Replacements in an antibody Fv modelled against an Activator of Hsp90 ATPase homologue protein

The target was Activator of Hsp90 ATPase homologue 1/2-like C-terminal domain-containing protein.

Target sequence: MSDPTLTDHSTTAEIHVARPPQVVWAELMHPSARWMLGMNVETDFMPGSPVTFEGHYMGREFADWGTVVAVERPRLLHFTHFSPTMGLPDVPENYHDIAITLEPDDSGTRVRVVERNIETADRAERAHALWTKALATLAGHD

Starting Fv (heavy chain H: and light chain L:, each numbered sequentially): VH: QVQLVQSGAEVKKPGASVKVSCKASGYSLIFAFIHWVRQAPGQGLEWMGYIILARAITKYNEKFRGKATMTSDTSASTAYMELSSLRSDDTAVYYCARQRQGETAMDYWGQGTTVTVSS VL: DIVMTQSPSTLSASVGDRVTITCKASQDISDLLAWYQQKPGKAPKLLISDASTLQSGVPSRFSGSGSGTEFTLTISSLQPDDFATYFCQQSGDYPRTFGQGTKLEIK

Here is the predicted structure of the unmutated complex.
Amino acid sequence: MSDPTLTDHSTTAEIHVARPPQVVWAELMHPSARWMLGMNVETDFMPGSPVTFEGHYMGREFADWGTVVAVERPRLLHFTHFSPTMGLPDVPENYHDIAITLEPDDSGTRVRVVERNIETADRAERAHALWTKALATLAGHD
Amino acid sequence: QVQLVQSGAEVKKPGASVKVSCKASGYSLIFAFIHWVRQAPGQGLEWMGYIILARAITKYNEKFRGKATMTSDTSASTAYMELSSLRSDDTAVYYCARQRQGETAMDYWGQGTTVTVSS
Amino acid sequence: DIVMTQSPSTLSASVGDRVTITCKASQDISDLLAWYQQKPGKAPKLLISDASTLQSGVPSRFSGSGSGTEFTLTISSLQPDDFATYFCQQSGDYPRTFGQGTKLEIK
């Protein structure tokens, strides 16, 4: 049974990119792409496969991991994420759920990131800021 | 309190393989970076790669790809490095060293394992 | 690969001296530099991380400074226990690379 004093926190960040979804998707999947929170992402993008995230953030080095949940080219990339720096056990209930969707519109692509199962409201706020910056990089605005 | 205990010295002939172990004692290191660093006689330190025990996540220095294979046994809190097709220039002391998540330096080192390759 | 160049390669000094060892990186590594001490037959010991952060249990006579491409390790008053080889190591990129070492000898 869930503890009634514990709540799942989530965040949503969104940006419009003036390029079609197929182009934005190619940029997301580029082997040299570092827009995803400034990390080096390693995966074969196959559902069920591992994904690793390695790099420096604010002068500190870390390696995080997760599992690819779904890939529906060119519109959906869904994966889980676990950071060992959170001090939680490596069990499924402690993984964040991250979904990135690309929806076409008349002038380009709406890119939306939803991250769920975040431990605290403060961490969800920080995640929002990070995704907003990452999306700005993807769009070419920063 | 942190201790990394490595396996003992090895004497090998060219062409053989060797497997060096690095066991953590006193606490779990399953999330840390366990680096492997070599030091040939009279020479400096050379980074070989790392492994994270929890998921056997590895990164290799390209110089040692194919020569070194890093594996782990998380239940035993042990990292392993196997060197294949040994040559005389693989003679060195091999160290394991810990880097914690969120840090940038190797704060604890094993005592080293001397591997000697002679014909 | 980032090349780390230490100077001097060998330094002769007396107990009580102030000594400075320099490390230069072939490209900007911010403050992502560590200093290690190694005595013969022993594993390296971390002294300083992130260019200037002194590790727990390391005497305060050790200090580090620098950023970008130039870094220094200073021992303010050399003690007998300080005669060793010193290495810098960069954490700015992979592969991790070490300087060639500075051997600090008694004069």

All structures and outcomes described here were computational predictions and were not tested experimentally.

(1) Against the target, H:I52V with H:I57V made for a worse predicted binder than the starting design, which remained the incumbent. In CDR-H2, H:I57 had packed against target strand residues T52 and W65, whereas valine reached only T52. H:I52 had grazed target A63 and W65, and H:V52 packed on W65. That gain may not have offset the shorter reach of H:V57, although the replacements were not separated.

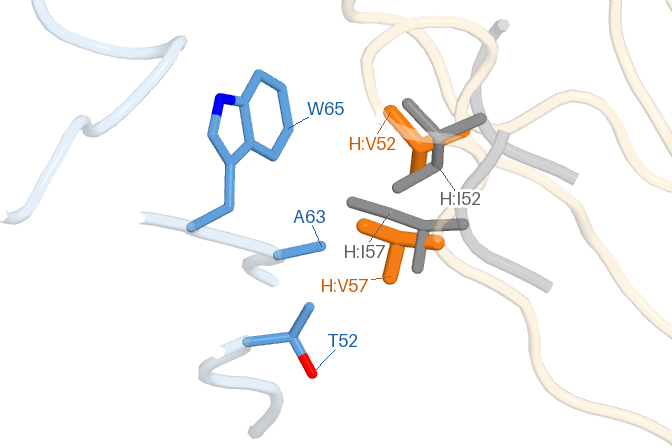
H:I52V and H:I57V near target T52, A63 and W65, with old side chains in gray, new ones in orange and target residues in blue. The close-ups each come from a single predicted structure, whose polar contacts are dashed; a bond that most other predictions lack is treated as absent in the text.

(2) The H:F33V, H:R55Q variant was compared with the incumbent, and its predicted binding was judged far worse. H:F33 in CDR-H1 had lain against target E61, F62 and A63. H:R55 in CDR-H2 had packed on target W65, formed a salt bridge with D90 and hydrogen-bonded to Y95. The variant could not be placed reliably, and the lost ring, the lost charge or both could have been responsible.

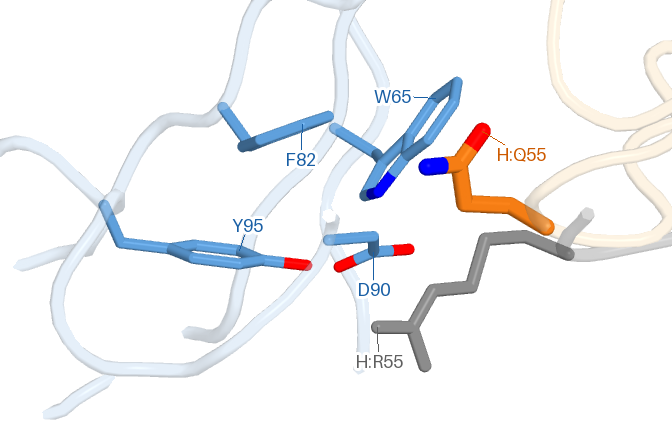
H:R55Q, with the variant overlaid on the incumbent's pose, near target W65, F82, D90 and Y95.

(3) For H:F33M with L:Y94F, predicted binding went down sharply. Methionine put a flexible chain where a flat ring had covered target E61 to A63. In CDR-L3, L:Y94 had both packed on and hydrogen-bonded to target E61, and phenylalanine lacked its hydroxyl. No dependable pose emerged, so weakened support around E61 was only an inference.

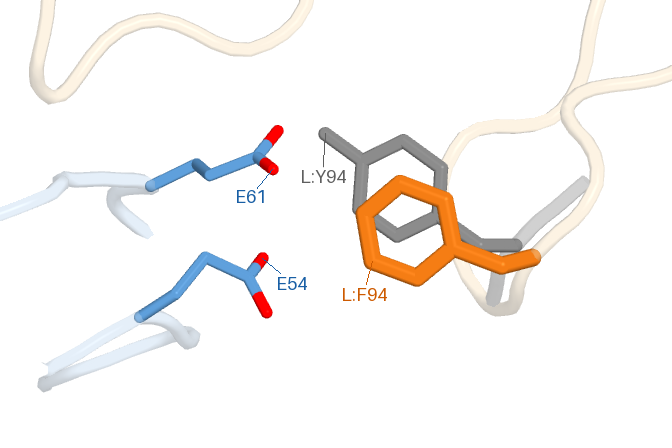
L:Y94F, with the variant overlaid on the incumbent's pose, near target E54 and E61.

(4) Introducing H:G102R gave a decline in predicted binding. The backbone of this CDR-H3 glycine had hydrogen-bonded to target R60 and to the backbone of E61. Arginine kept the E61 bond and packed against F62 and T85, while H:Q101 also reached target T85, but the R60 bond disappeared. The small size and backbone freedom of glycine may have been worth more here than added packing.

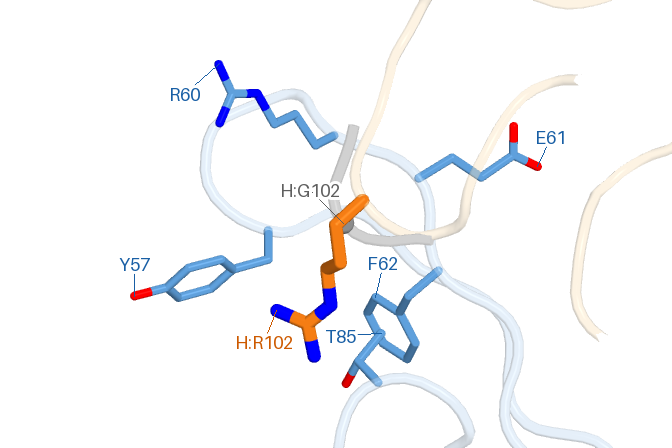
H:G102R among target Y57, R60, E61, F62 and T85.

(5) H:Q101W made for a far worse predicted binder. The CDR-H3 glutamine had hydrogen-bonded to the backbone of target A63 and rested on P84, in a helix. With tryptophan, the complex could not be modelled with confidence. A bulky indole plausibly fitted poorly where a slender amide had reached the strand backbone.

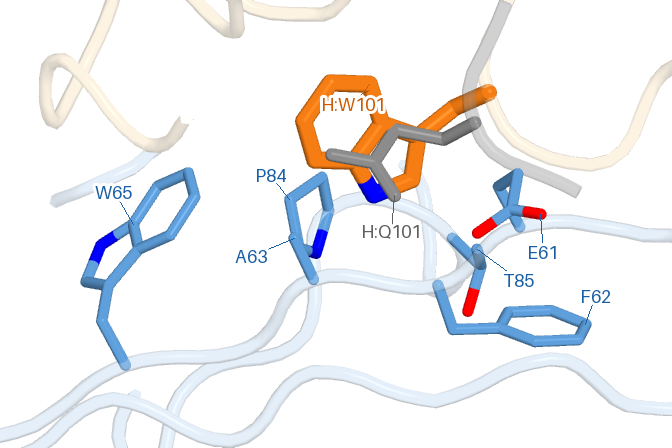
H:Q101W with target E61, F62, A63, W65, P84 and T85.

(6) The H:F31I variant was assessed against the incumbent, and its computed binding was much poorer. H:F31 in CDR-H1 had nestled among target W65, F82, P84 and D90, and the variant yielded no trustworthy pose. Because isoleucine is also hydrophobic, this single replacement suggested that the patch of aromatic and proline rings required the size or flatness of phenylalanine.

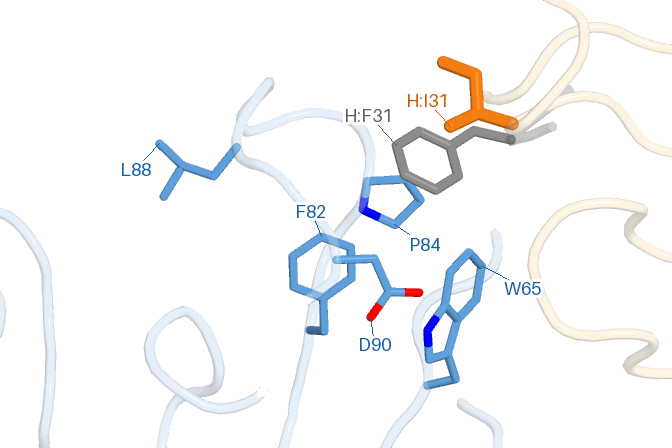
H:F31I beside target W65, F82, P84, L88 and D90.

(7) For L:S91A with L:G92L, predicted binding went up, and this variant became the incumbent. In CDR-L3, L:S91 had only brushed target H56, whereas L:A91 hydrogen-bonded to it through the backbone. L:G92 had made no consistent contact, and L:L92 lightly touched the same histidine. Since the new bond involved the main chain, the pair may have settled the loop into a better conformation, but neither could be credited alone.

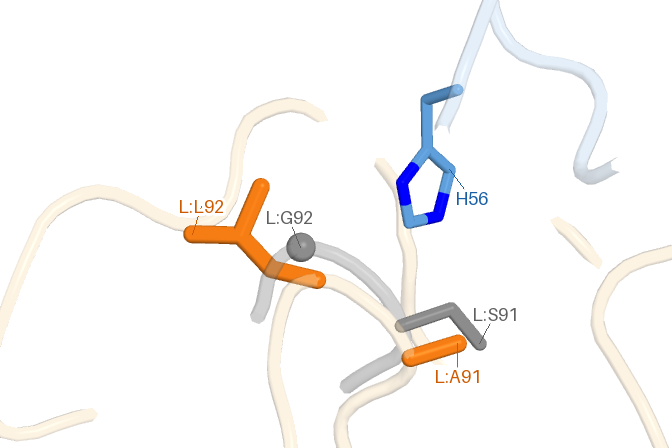
L:S91A and L:G92L next to target H56.

(8) Introducing H:Y50K and L:A91T lowered predicted binding relative to the new incumbent. H:Y50 in CDR-H2 had scarcely met target E54, and lysine instead formed a salt bridge with E61. L:T91 lost the backbone bond to target H56 and kept only a glancing contact. The branched threonine may have disturbed the loop, and the lysine may have added little because target E61 already had a charged partner in L:R96.

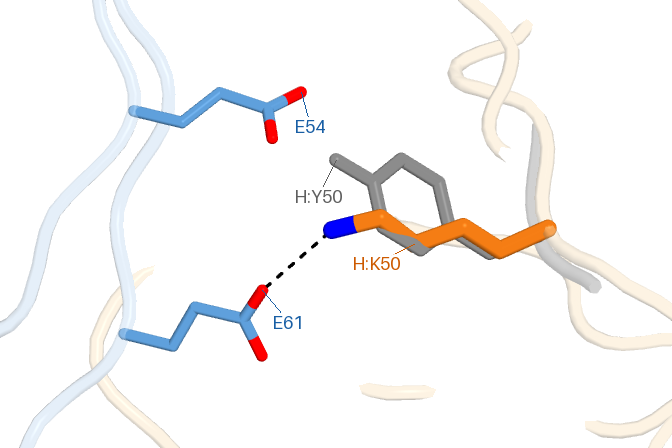
H:Y50K with target E54 and E61.

(9) Against the target, H:F31T with H:Y50F made for a much worse predicted binder. The variant had no well-defined placement. H:Y50 had been marginal at target E54, whereas H:F31 had packed into the patch around target W65, F82 and P84. Given variant 6, exchanging that ring for a small polar side chain was the likelier cause.

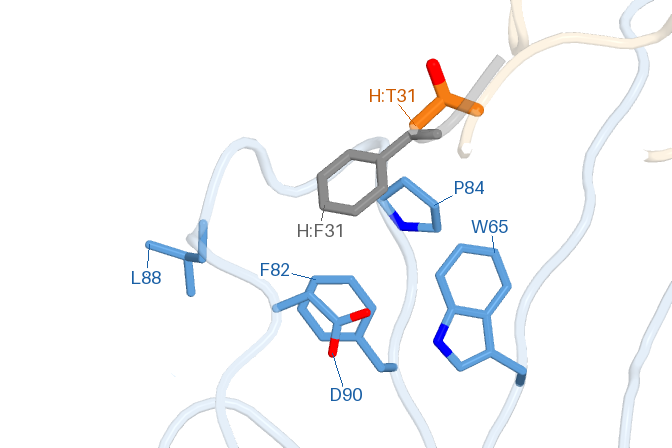
H:F31T beside target W65, F82, P84, L88 and D90.

(10) The H:F33I, L:L92M variant was compared with the incumbent, and its predicted binding was judged worse. Isoleucine kept the packing on target E61 but not on F62 or A63, and L:M92 skimmed target G59 as well as H56. The pose shifted, with H:Y50 packing on and hydrogen-bonding to target E61, and H:I52 moving from target W65 to A63. H:R55 lost its bonds to target D90 and Y95, so the cost seemed to extend beyond the replaced residues.

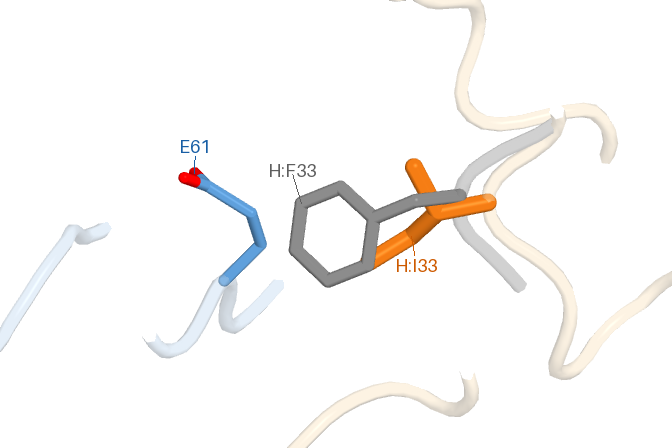
H:F33I at target E61, with the incumbent overlaid on the variant's pose.

(11) For H:F33I with L:L32S, predicted binding went down. In CDR-L1, light contacts of L:L32 with target H56 and G59 gave way to an equally faint one with M58. H:I33 again packed only on target E61, and the pose shifted to bring H:Y50 against that glutamate. H:I52 left target W65, and H:R55 gained packing on target T52 but lost its bonds to D90 and Y95. The resemblance to variant 10 implicated the shared H:F33I, suggesting that the ring helped to orient the Fv.

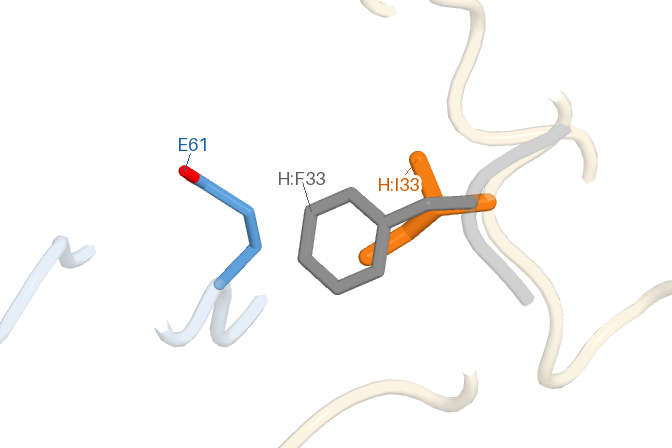
H:F33I beside target E61, with the incumbent superimposed on this variant's pose.

(12) Introducing H:L29I and H:A32D gave an improvement in predicted binding, and both were carried forward. Neither CDR-H1 position contacted the target consistently before or after, although H:Q101 gained packing on target T85. Direct contacts did not explain the result. An effect on the loop bearing H:F31 and H:F33 was one possibility.

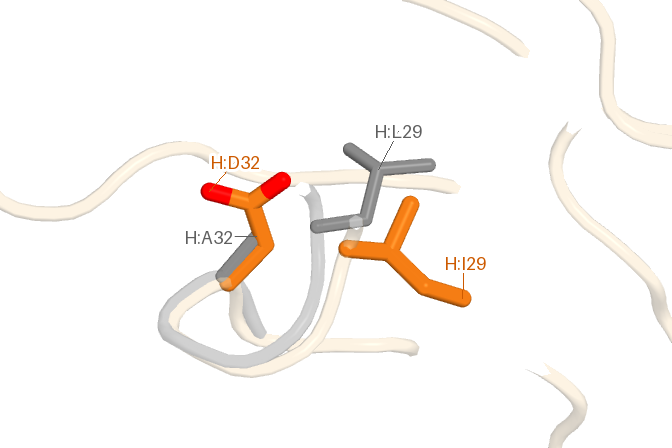
H:L29I and H:A32D, with no target residue near enough to be drawn.

(13) H:F31M with H:Q101L made for a far worse predicted binder than the updated incumbent. Methionine removed the ring facing target W65, F82 and P84. H:Q101 had packed on target A63, P84 and T85, and a leucine side chain could not reproduce its hydrogen bond to the A63 backbone. No reliable complex was obtained, as in variants 5 and 6, and either replacement might have sufficed.

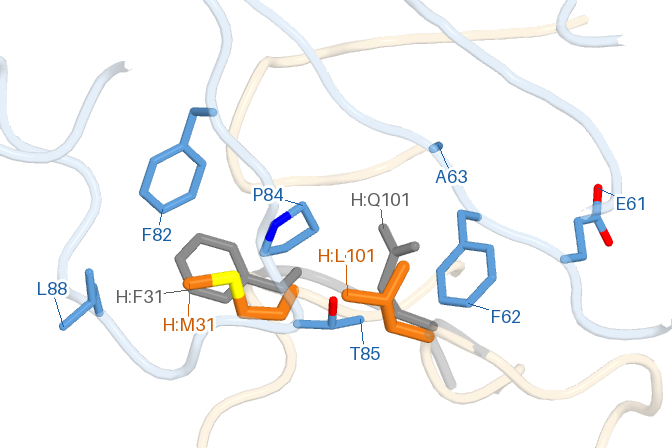
H:Q101L and H:F31M, with the variant overlaid on the incumbent's pose, near target residues including A63, F82, P84 and T85.

(14) The H:T104N variant was assessed against the incumbent, and its predicted binding was judged better, so the replacement was retained. The CDR-H3 threonine had made only fleeting contact with target G59, R60 and E61. Asparagine hydrogen-bonded to the backbone of G59 and E61. Its amide, reaching farther than the threonine hydroxyl, probably suited the main-chain groups where the target loop entered the strand.

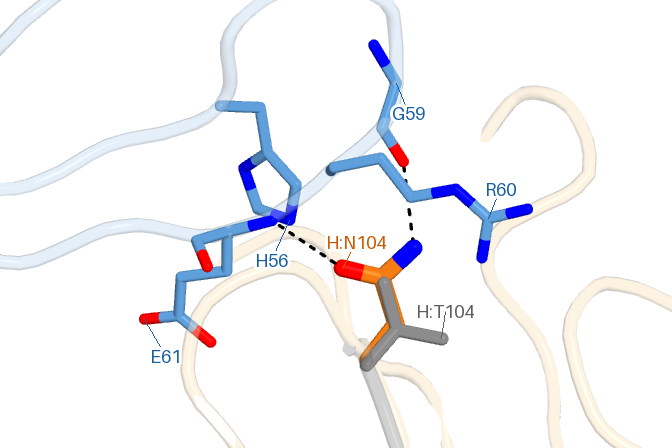
H:T104N with target H56, G59, R60 and E61.

(15) For H:I57Y with L:Y94H, predicted binding stayed about level, and the incumbent was kept. H:Y57 retained packing on target T52 and gave up W65, but packed on and hydrogen-bonded to E42. L:Y94 had packed on target E54 and E61 and hydrogen-bonded to the latter, whereas the smaller histidine hardly reached either. H:K59 gained a salt bridge with target E54. Gains and losses may have cancelled.

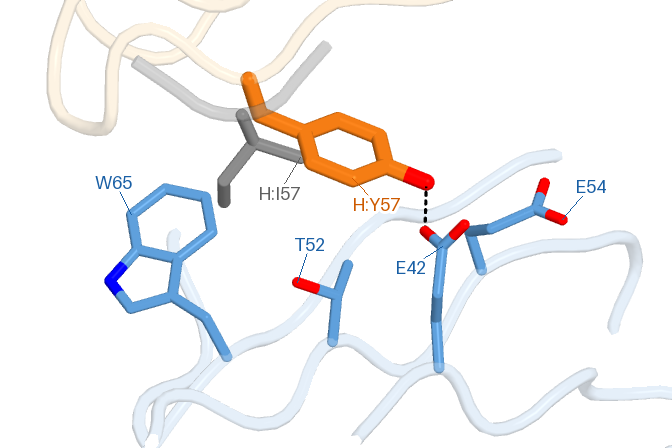
H:I57Y among target E42, T52, E54 and W65.

(16) Introducing H:R55Q and L:L32Y gave no clear shift in predicted binding, and neither was adopted. Glutamine still packed on target W65, but made a hydrogen bond in place of the salt bridge with D90 and lost the bond to Y95. L:Y32 extended the leucine's packing on target H56 to G59, while H:Q101 lost its packing on target A63. Unless the tyrosine masked a large penalty, the charge of H:R55 was dispensable, which pointed to H:F33V as the main liability in variant 2.

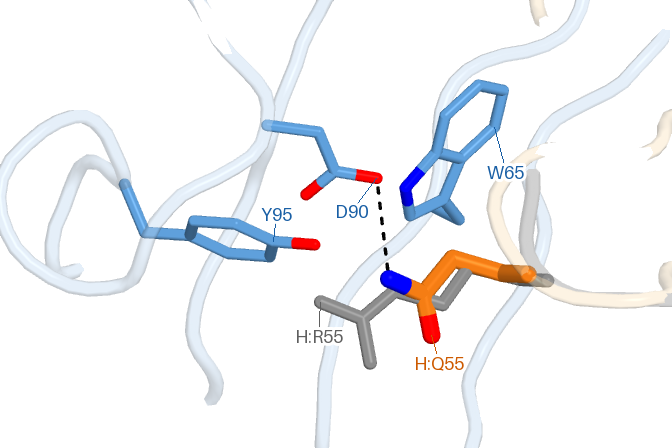
H:R55Q with target W65, D90 and Y95.

The best design overall was variant 14, which carried H:L29I, H:A32D, H:T104N, L:S91A and L:G92L. It was predicted to bind far better than the starting design, and its interface was modelled with confidence.

Final sequence: VH: QVQLVQSGAEVKKPGASVKVSCKASGYSIIFDFIHWVRQAPGQGLEWMGYIILARAITKYNEKFRGKATMTSDTSASTAYMELSSLRSDDTAVYYCARQRQGENAMDYWGQGTTVTVSS VL: DIVMTQSPSTLSASVGDRVTITCKASQDISDLLAWYQQKPGKAPKLLISDASTLQSGVPSRFSGSGSGTEFTLTISSLQPDDFATYFCQQALDYPRTFGQGTKLEIK

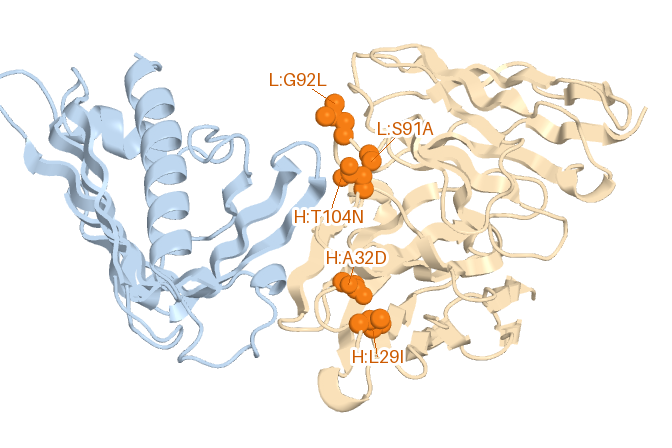
The whole final complex, with the target in pale blue, the binder in pale orange and side chains that differ from the start as orange spheres.

Taken together, the predictions favored phenylalanine at H:31, against target W65, F82 and P84, and at H:33, along target E61 to A63. In CDR-H3 they favored residues that hydrogen-bonded to the target backbone, namely the amides H:Q101 and H:N104 and the compact H:G102. In the final model, H:Q99, L:Y94 and L:R96 supplied polar partners for target E61, and the acidic H:E103 and L:D50 paired with target R60. H:I52, H:A54, H:R55 and H:I57 covered target W65. The predictions also preferred L:A91 with L:L92 beside target H56, and H:I29 with H:D32 outside the direct contacts, each supported only as a pair.

Glutamine at H:55, tyrosine at H:57 and L:32, and histidine at L:94 were tolerated in the combinations tried. The predictions argued most strongly against removing either CDR-H1 phenylalanine or making H:101 hydrophobic. They also disfavored arginine at H:102, valine at both H:52 and H:57, and lysine at H:50 combined with threonine at L:91, even though each of those variants added a contact.